User: The target is a nucleotidyltransferase from Spirochaetales.

Target sequence: MEERLTLLRQQCVAAIEDFERALSYNFASLDSELLDILRNGQAQKFEFTVEICWKTLKEFIFKTHGFDLISPKAVIKKYFELGYLNYEELDRFLHALDIRNSFSHIYNKAVFLELYNQIITYKGFFPQILKKMD

Starting binder: MSERQRRFAELWSRFFELIERLQEGEDEEEVAEELVEVGFELAFFMYKYGIFDYEEAKEFFERILRALARVLEEEKKKKKKK

Computed backbone of the complex, before any changes:
Amino acid sequence: MEERLTLLRQQCVAAIEDFERALSYNFASLDSELLDILRNGQAQKFEFTVEICWKTLKEFIFKTHGFDLISPKAVIKKYFELGYLNYEELDRFLHALDIRNSFSHIYNKAVFLELYNQIITYKGFFPQILKKMD
Amino acid sequence: MSERQRRFAELWSRFFELIERLQEGEDEEEVAEELVEVGFELAFFMYKYGIFDYEEAKEFFERILRALARVLEEEKKKKKKK
Repeated sequence: MEERLTLLRQQCVAAIEDFERALSYNFASLDSELLDILRNGQAQKFEFTVEICWKTLKEFIFKTHGFDLISPKAVIKKYFELGYLNYEELDRFLHALDIRNSFSHIYNKAVFLELYNQIITYKGFFPQILKKMD
Repeated sequence: MSERQRRFAELWSRFFELIERLQEGEDEEEVAEELVEVGFELAFFMYKYGIFDYEEAKEFFERILRALARVLEEEKKKKKKK
């Protein structure tokens, strides 16, 4: 049980660092097709980060508070109710889950770019959320 | 599922690293060859796990090839001018 949470936290830290690194690359002079491809990669890292973060929080809440929650939104709302998040952080994380769910429908470049522009505003957010478990 | 997602993230990380090296001008032809290999792995991964259908995966890989061809042609032009 404690071993599972430790492993999830390690994976979550690695995913967050990876996402933050992906957003820090300077691709300003890159070929436009490569730039578009890299944006897809950044979106995939966001999607993975959101996934591992809520699953890590699920295990944390289970081990620390005894709640065994199933849905991602239920996990994040409980994390807020237990006092780990303020309202803005709750709203931001719930929005991140909605963005993640939207990526299964990337069939329009304009829609993708709109979602991508929202993703890049998450720089620095996930480190703050994870740190609250300490 | 977490192993599959981790492998996907690792492929993207390798792709980002190679693009950074390409921008820095380090061994462009060798880096481009590796980008083709990783790009194919990404395309096939997305096809295999249903993220892209065949045409989407094909177009993804073709975009990589076109972009790399342009980059390599530009480097050949720069070397000729020297």

Expert: Every structure and binding change here is a computational prediction, not an observation.

User: What does I to A at binder position 64 do?

Expert: It brings a large predicted loss. I64, in helix 3, rests against the target's I37, and with alanine the binder cannot be placed reliably. A lone methyl group is probably too small to cover that hydrophobic side chain.

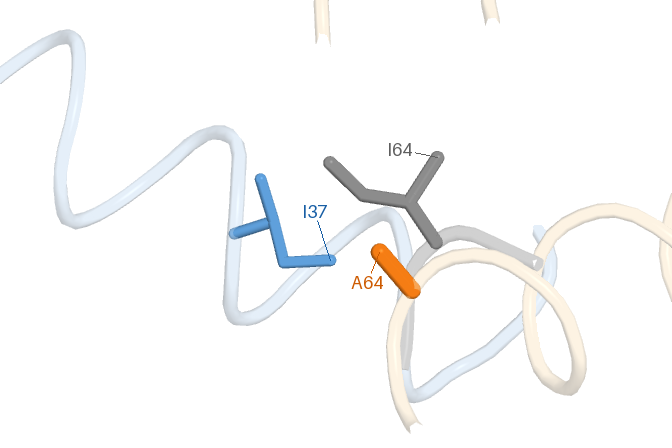
I to A at position 64, overlaid on the earlier pose near I37, with the old side chain gray, the new one orange and target residues blue. The close-ups each come from a single predicted structure, whose polar contacts are dashed; the text goes by what most predictions agree on, which may be fewer bonds.

User: And I to A at position 19?

Expert: That is predicted to be harmless. In helix 1, I19 touches the target's F27, L30, L34 and L38, while alanine reaches only L38. A new hydrogen bond from binder Q23 to the backbone of target A28 may compensate. With no advantage, the substitution is not kept.

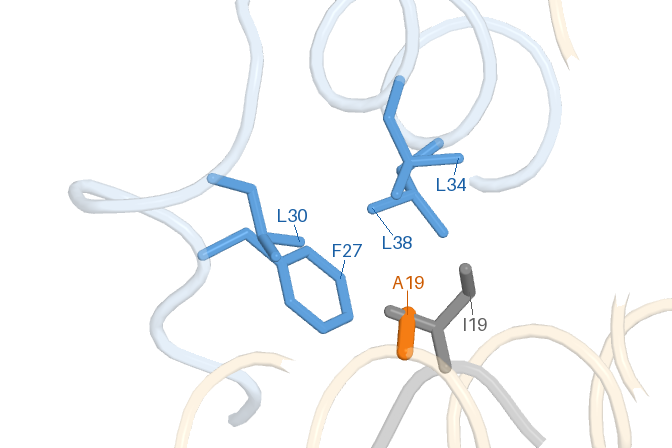
I to A at position 19, with target F27, L30, L34 and L38.

User: What about F to K at position 15?

Expert: The predicted loss is large. F15, in helix 1, lies against the target's I37 and L38, and the lysine candidate has no dependable binding arrangement. Burying a charge among these nonpolar residues is likely costly.

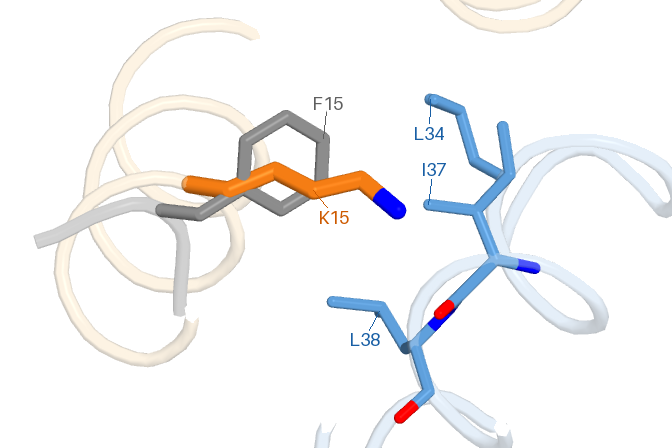
F to K at position 15, overlaid on the earlier pose beside target L34, I37 and L38.

User: And F to L at the same position?

Expert: This is predicted to be harmful, though less so than lysine. Leucine only grazes target I37 and no longer reaches L38. Nonpolar character alone seems insufficient without the ring's size or shape, so F15 stays.

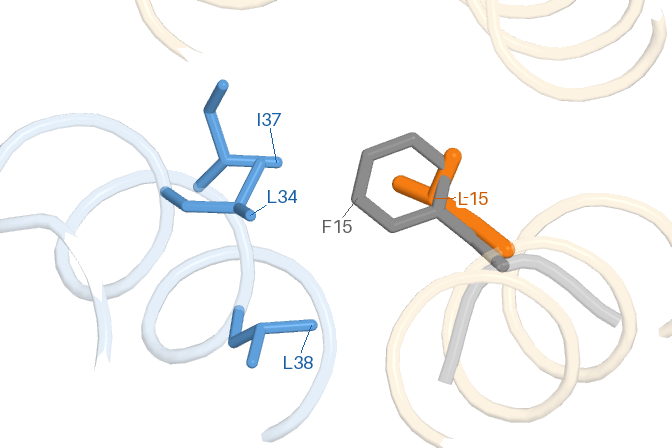
F to L at position 15, with target L34, I37 and L38.

User: How does A to K at position 67 fare?

Expert: It gives a large predicted loss. A67, in helix 3, sits against the target's L34, and with lysine the complex becomes uncertain. There is probably too little room for a long, charged side chain.

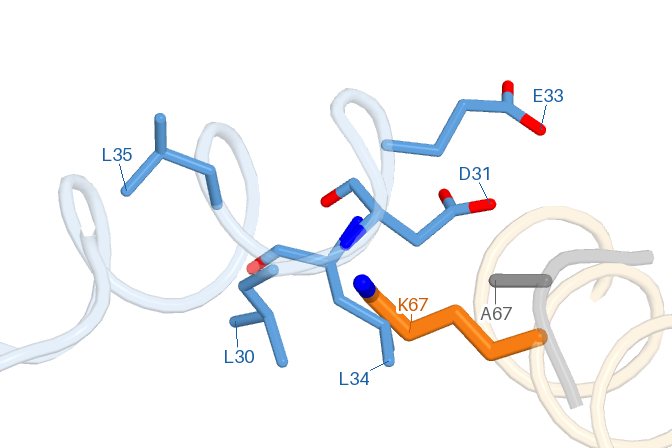
A to K at position 67, overlaid on the earlier pose near target L30, D31, E33, L34 and L35.

User: What happens with F to L at position 60?

Expert: A large loss is predicted. Both side chains touch the target's I37 from helix 3, so the contacts do not explain it. The ring might also support the binder's own fold.

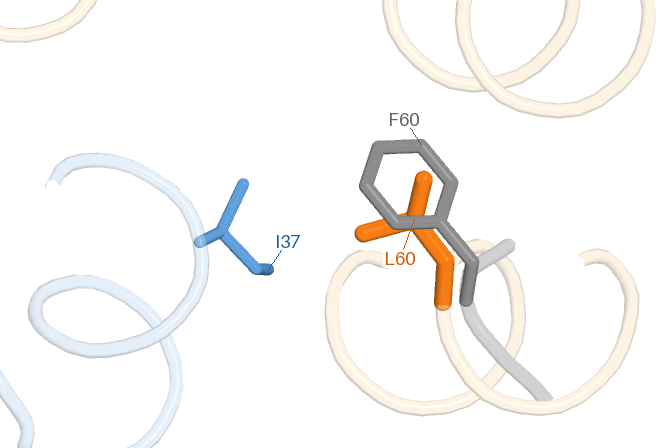
F to L at position 60, with target I37.

User: And R to Y at position 70?

Expert: This is predicted to be very harmful. R70, in helix 3, forms salt bridges with the target's D31 and E33, whereas tyrosine makes no lasting contact. That acidic patch appears to need a positive partner.

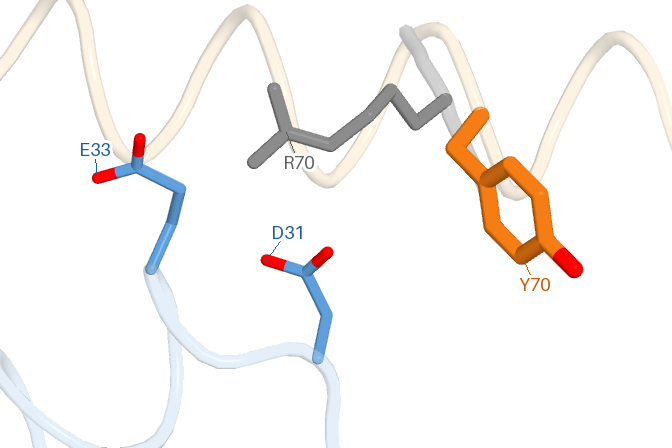
R to Y at position 70, with target D31 and E33.

User: What does F to L at position 8 do?

Expert: It produces a predicted gain. F8, in helix 1, touches the target's Q44, but leucine meets F48 instead, plausibly a better hydrophobic match. Binder W12 also gains a hydrogen bond to Q44, and binder M1 a backbone hydrogen bond to target Q11. This becomes the best design so far.

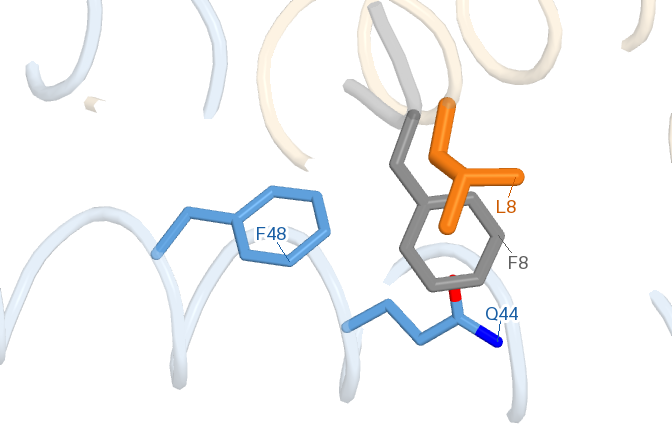
F to L at position 8, with target Q44 and F48.

User: How about Y to P at position 54?

Expert: The predicted effect is neutral. Neither residue steadily contacts the target. Proline often disrupts helices, but this position is early in helix 3, where it may be easier to accommodate. Y54 stays.

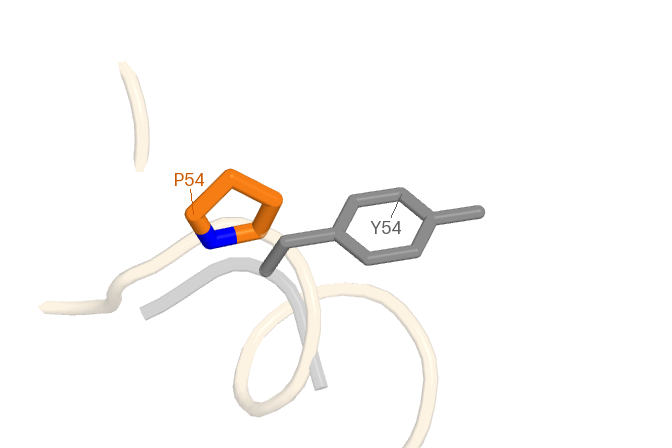
Y to P at position 54, with no target residue close enough to show.

User: What if a candidate combines Q to E at position 5, I to V at position 19, V to T at position 71 and E to M at position 74?

Expert: Together they are predicted to be helpful. In helix 1, E5 keeps the contact with target F48 but loses glutamine's hydrogen bond to E51, and V19 retains all of isoleucine's hydrophobic partners. In helix 3, T71 newly brushes target D31 and L34, while position 74 remains out of contact.

Binder F15 now also reaches L34, and binder A67 meets target E33, suggesting a snugger fit. No single substitution can take the credit, and all four enter the best design so far.

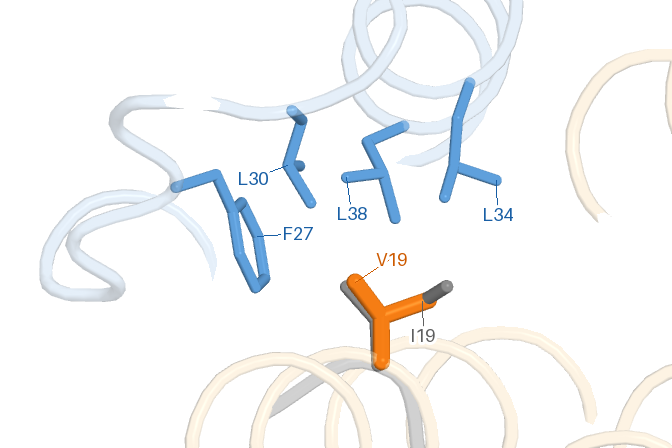
I to V at position 19, with target F27, L30, L34 and L38.

User: And A to S at position 9?

Expert: Predicted binding is essentially unchanged. Serine preserves this helix 1 position's contact with target F48 and backbone hydrogen bond to K45, and its hydroxyl adds hydrogen bonds to D18 and K45. These may only repay the cost of shedding water, and A9 stays.

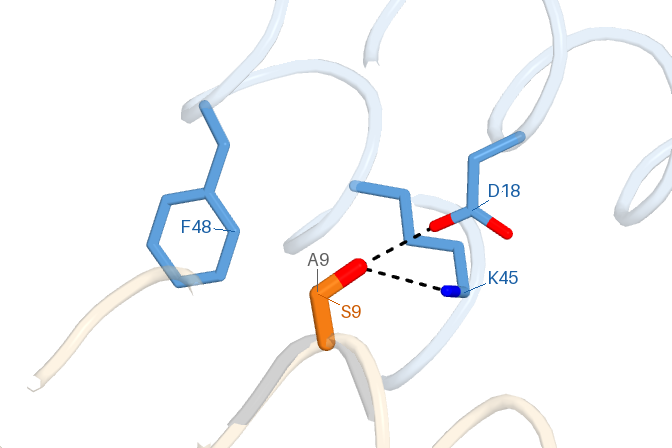
A to S at position 9, with target D18, K45 and F48.

User: What about R to Y at position 6, I to V at position 51, R to H at position 63 and R to K at position 66?

Expert: The combination carries a large predicted loss. In helix 1, Y6 engages target Q11 and F48, where arginine only skimmed Q11. Loop position 51 stays in faint contact with target Q44.

In helix 3, H63 still touches target E33 and I37, but K66 hardly reaches E33, and both positions lose their salt bridges to it. Weaker charge pairing is a plausible cause, though the substitutions are not tested separately. None is kept.

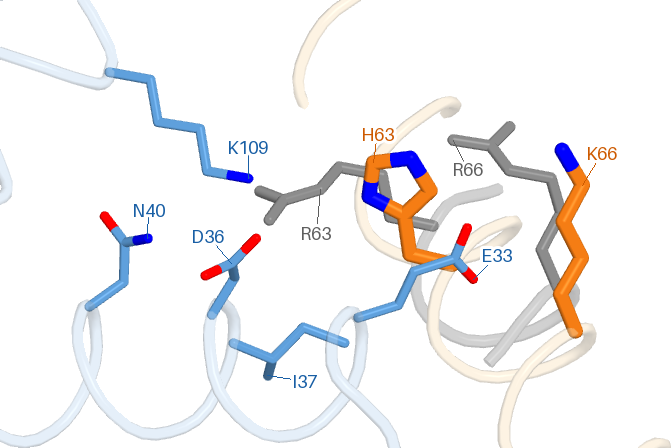
R to H at position 63 and R to K at position 66, with target E33, D36, I37, N40 and K109.

User: How does L to M at position 8 compare?

Expert: It is predicted to be harmful. Methionine gives up leucine's contact with target F48 and only brushes Q44, and binder A9 loses F48 too. Since phenylalanine also misses F48, leucine's compact, branched shape seems the best fit of the three.

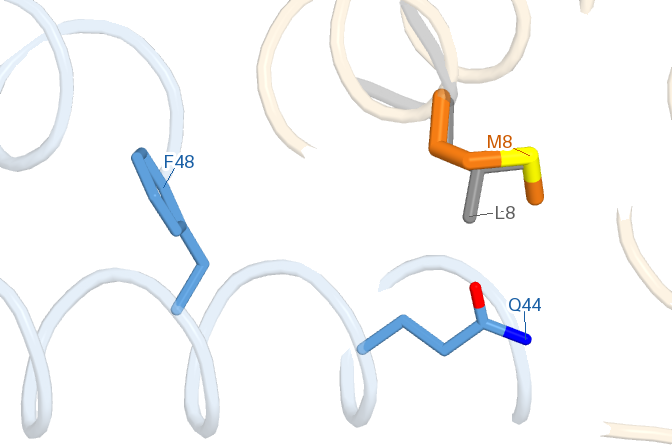
L to M at position 8, with target Q44 and F48.

User: And E to L at position 75?

Expert: The result is a predicted gain, although neither residue steadily touches the target from this spot in helix 3. Binder R63 gains a hydrogen bond to target N40, and binder R70 settles against D31. The effect is presumably indirect, perhaps through a steadier helix or less negative charge facing an acidic patch. L75 joins the best design so far.

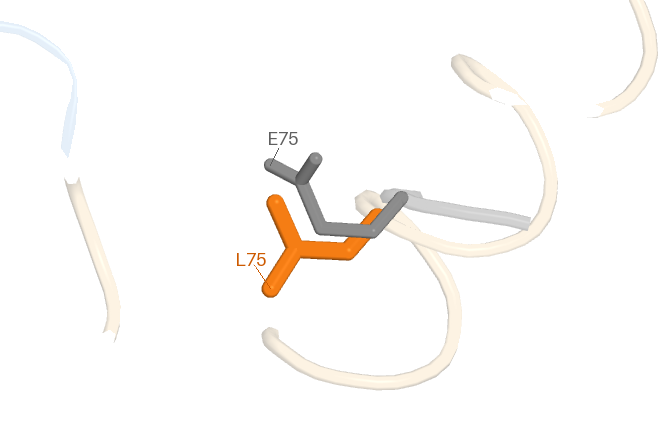
E to L at position 75, with no target residue close enough to show.

User: What about E to R at position 5, E to I at position 20, Q to A at position 23 and I to W at position 64?

Expert: This candidate shows a predicted loss. R5 keeps target F48 and adds salt bridges to E47 and E51. Further along helix 1, I20 touches target F27 as well as Y25, while W64 still meets I37.

However, A23 loses glutamine's contacts with target F27 and L30 and its hydrogen bond to the A28 backbone. Binder M1 and L8 also leave F48. These losses may outweigh the new contacts, but no one substitution can be blamed, and the set is dropped.

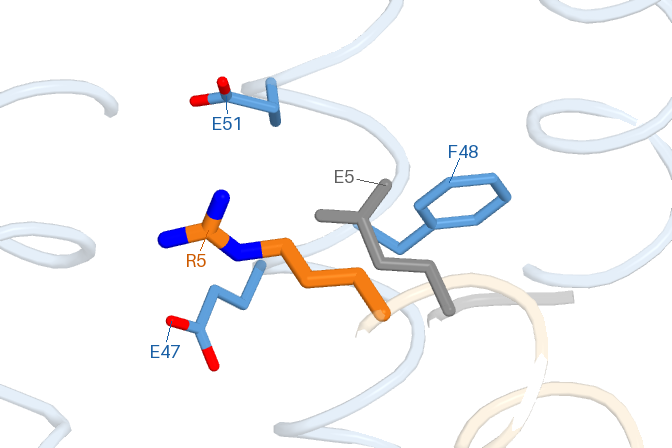
E to R at position 5, with target E47, F48 and E51.

User: And E to K at position 20?

Expert: It is predicted to be harmless. Glutamate lies against the target's Y25, and lysine only grazes it. Neither forms a salt bridge with the target, which may explain why reversing the charge matters little. E20 stays.

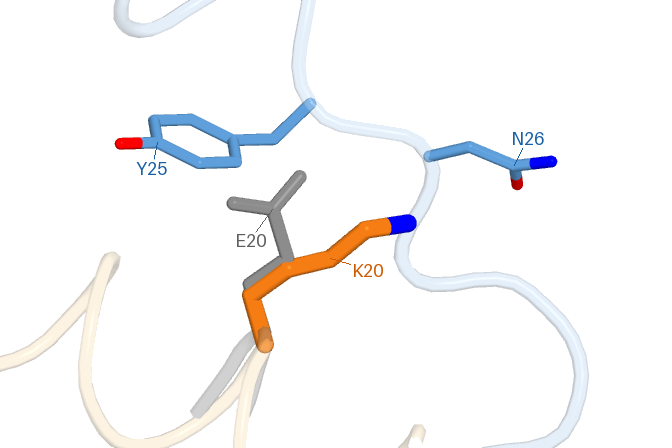
E to K at position 20, with target Y25 and N26.

User: Which design is best overall?

Expert: The one carrying E5, L8, V19, T71, M74 and L75, with a confidently modelled interface and a large predicted gain over the start.

Final binder: MSERERRLAELWSRFFELVERLQEGEDEEEVAEELVEVGFELAFFMYKYGIFDYEEAKEFFERILRALARTLEMLKKKKKKK

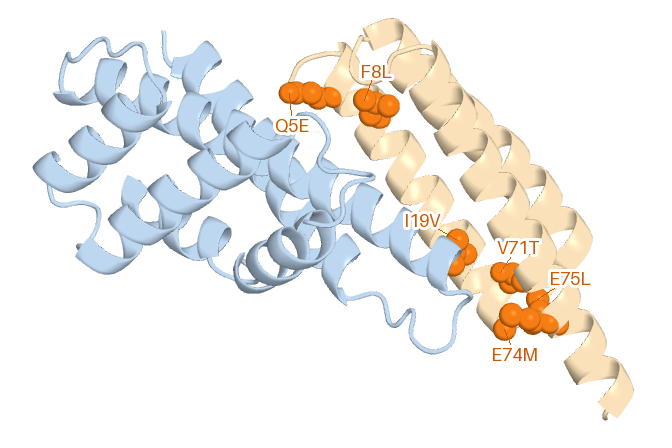
The final complex, with the target pale blue, the binder pale orange and side chains that differ from the start as orange spheres.

User: What does this target want from a binder?

Expert: The predictions favor close hydrophobic coverage of the target's L34, I37 and L38, using phenylalanine at binder position 15, isoleucine at 64 and a small alanine at 67. Phenylalanine is also preferred at 60, although it shows no steady target contact in the final model. Leucine at 8 suits target F48. Binder W12, S13 and F16 supply further contacts along helix 1, but their importance is untested.

The target's acidic D31 and E33 favor arginine at binder position 70 and probably, on evidence from a combined candidate, at 63 and 66. Leucine is favored over glutamate at 75, while positions 9, 19, 20 and 54 tolerate the alternatives tried.

The predictions argue against lysine at 15 or 67, smaller side chains at 15, 60 or 64, and removing the charge at 70. Extra hydrogen bonds or salt bridges do not by themselves ensure a predicted gain.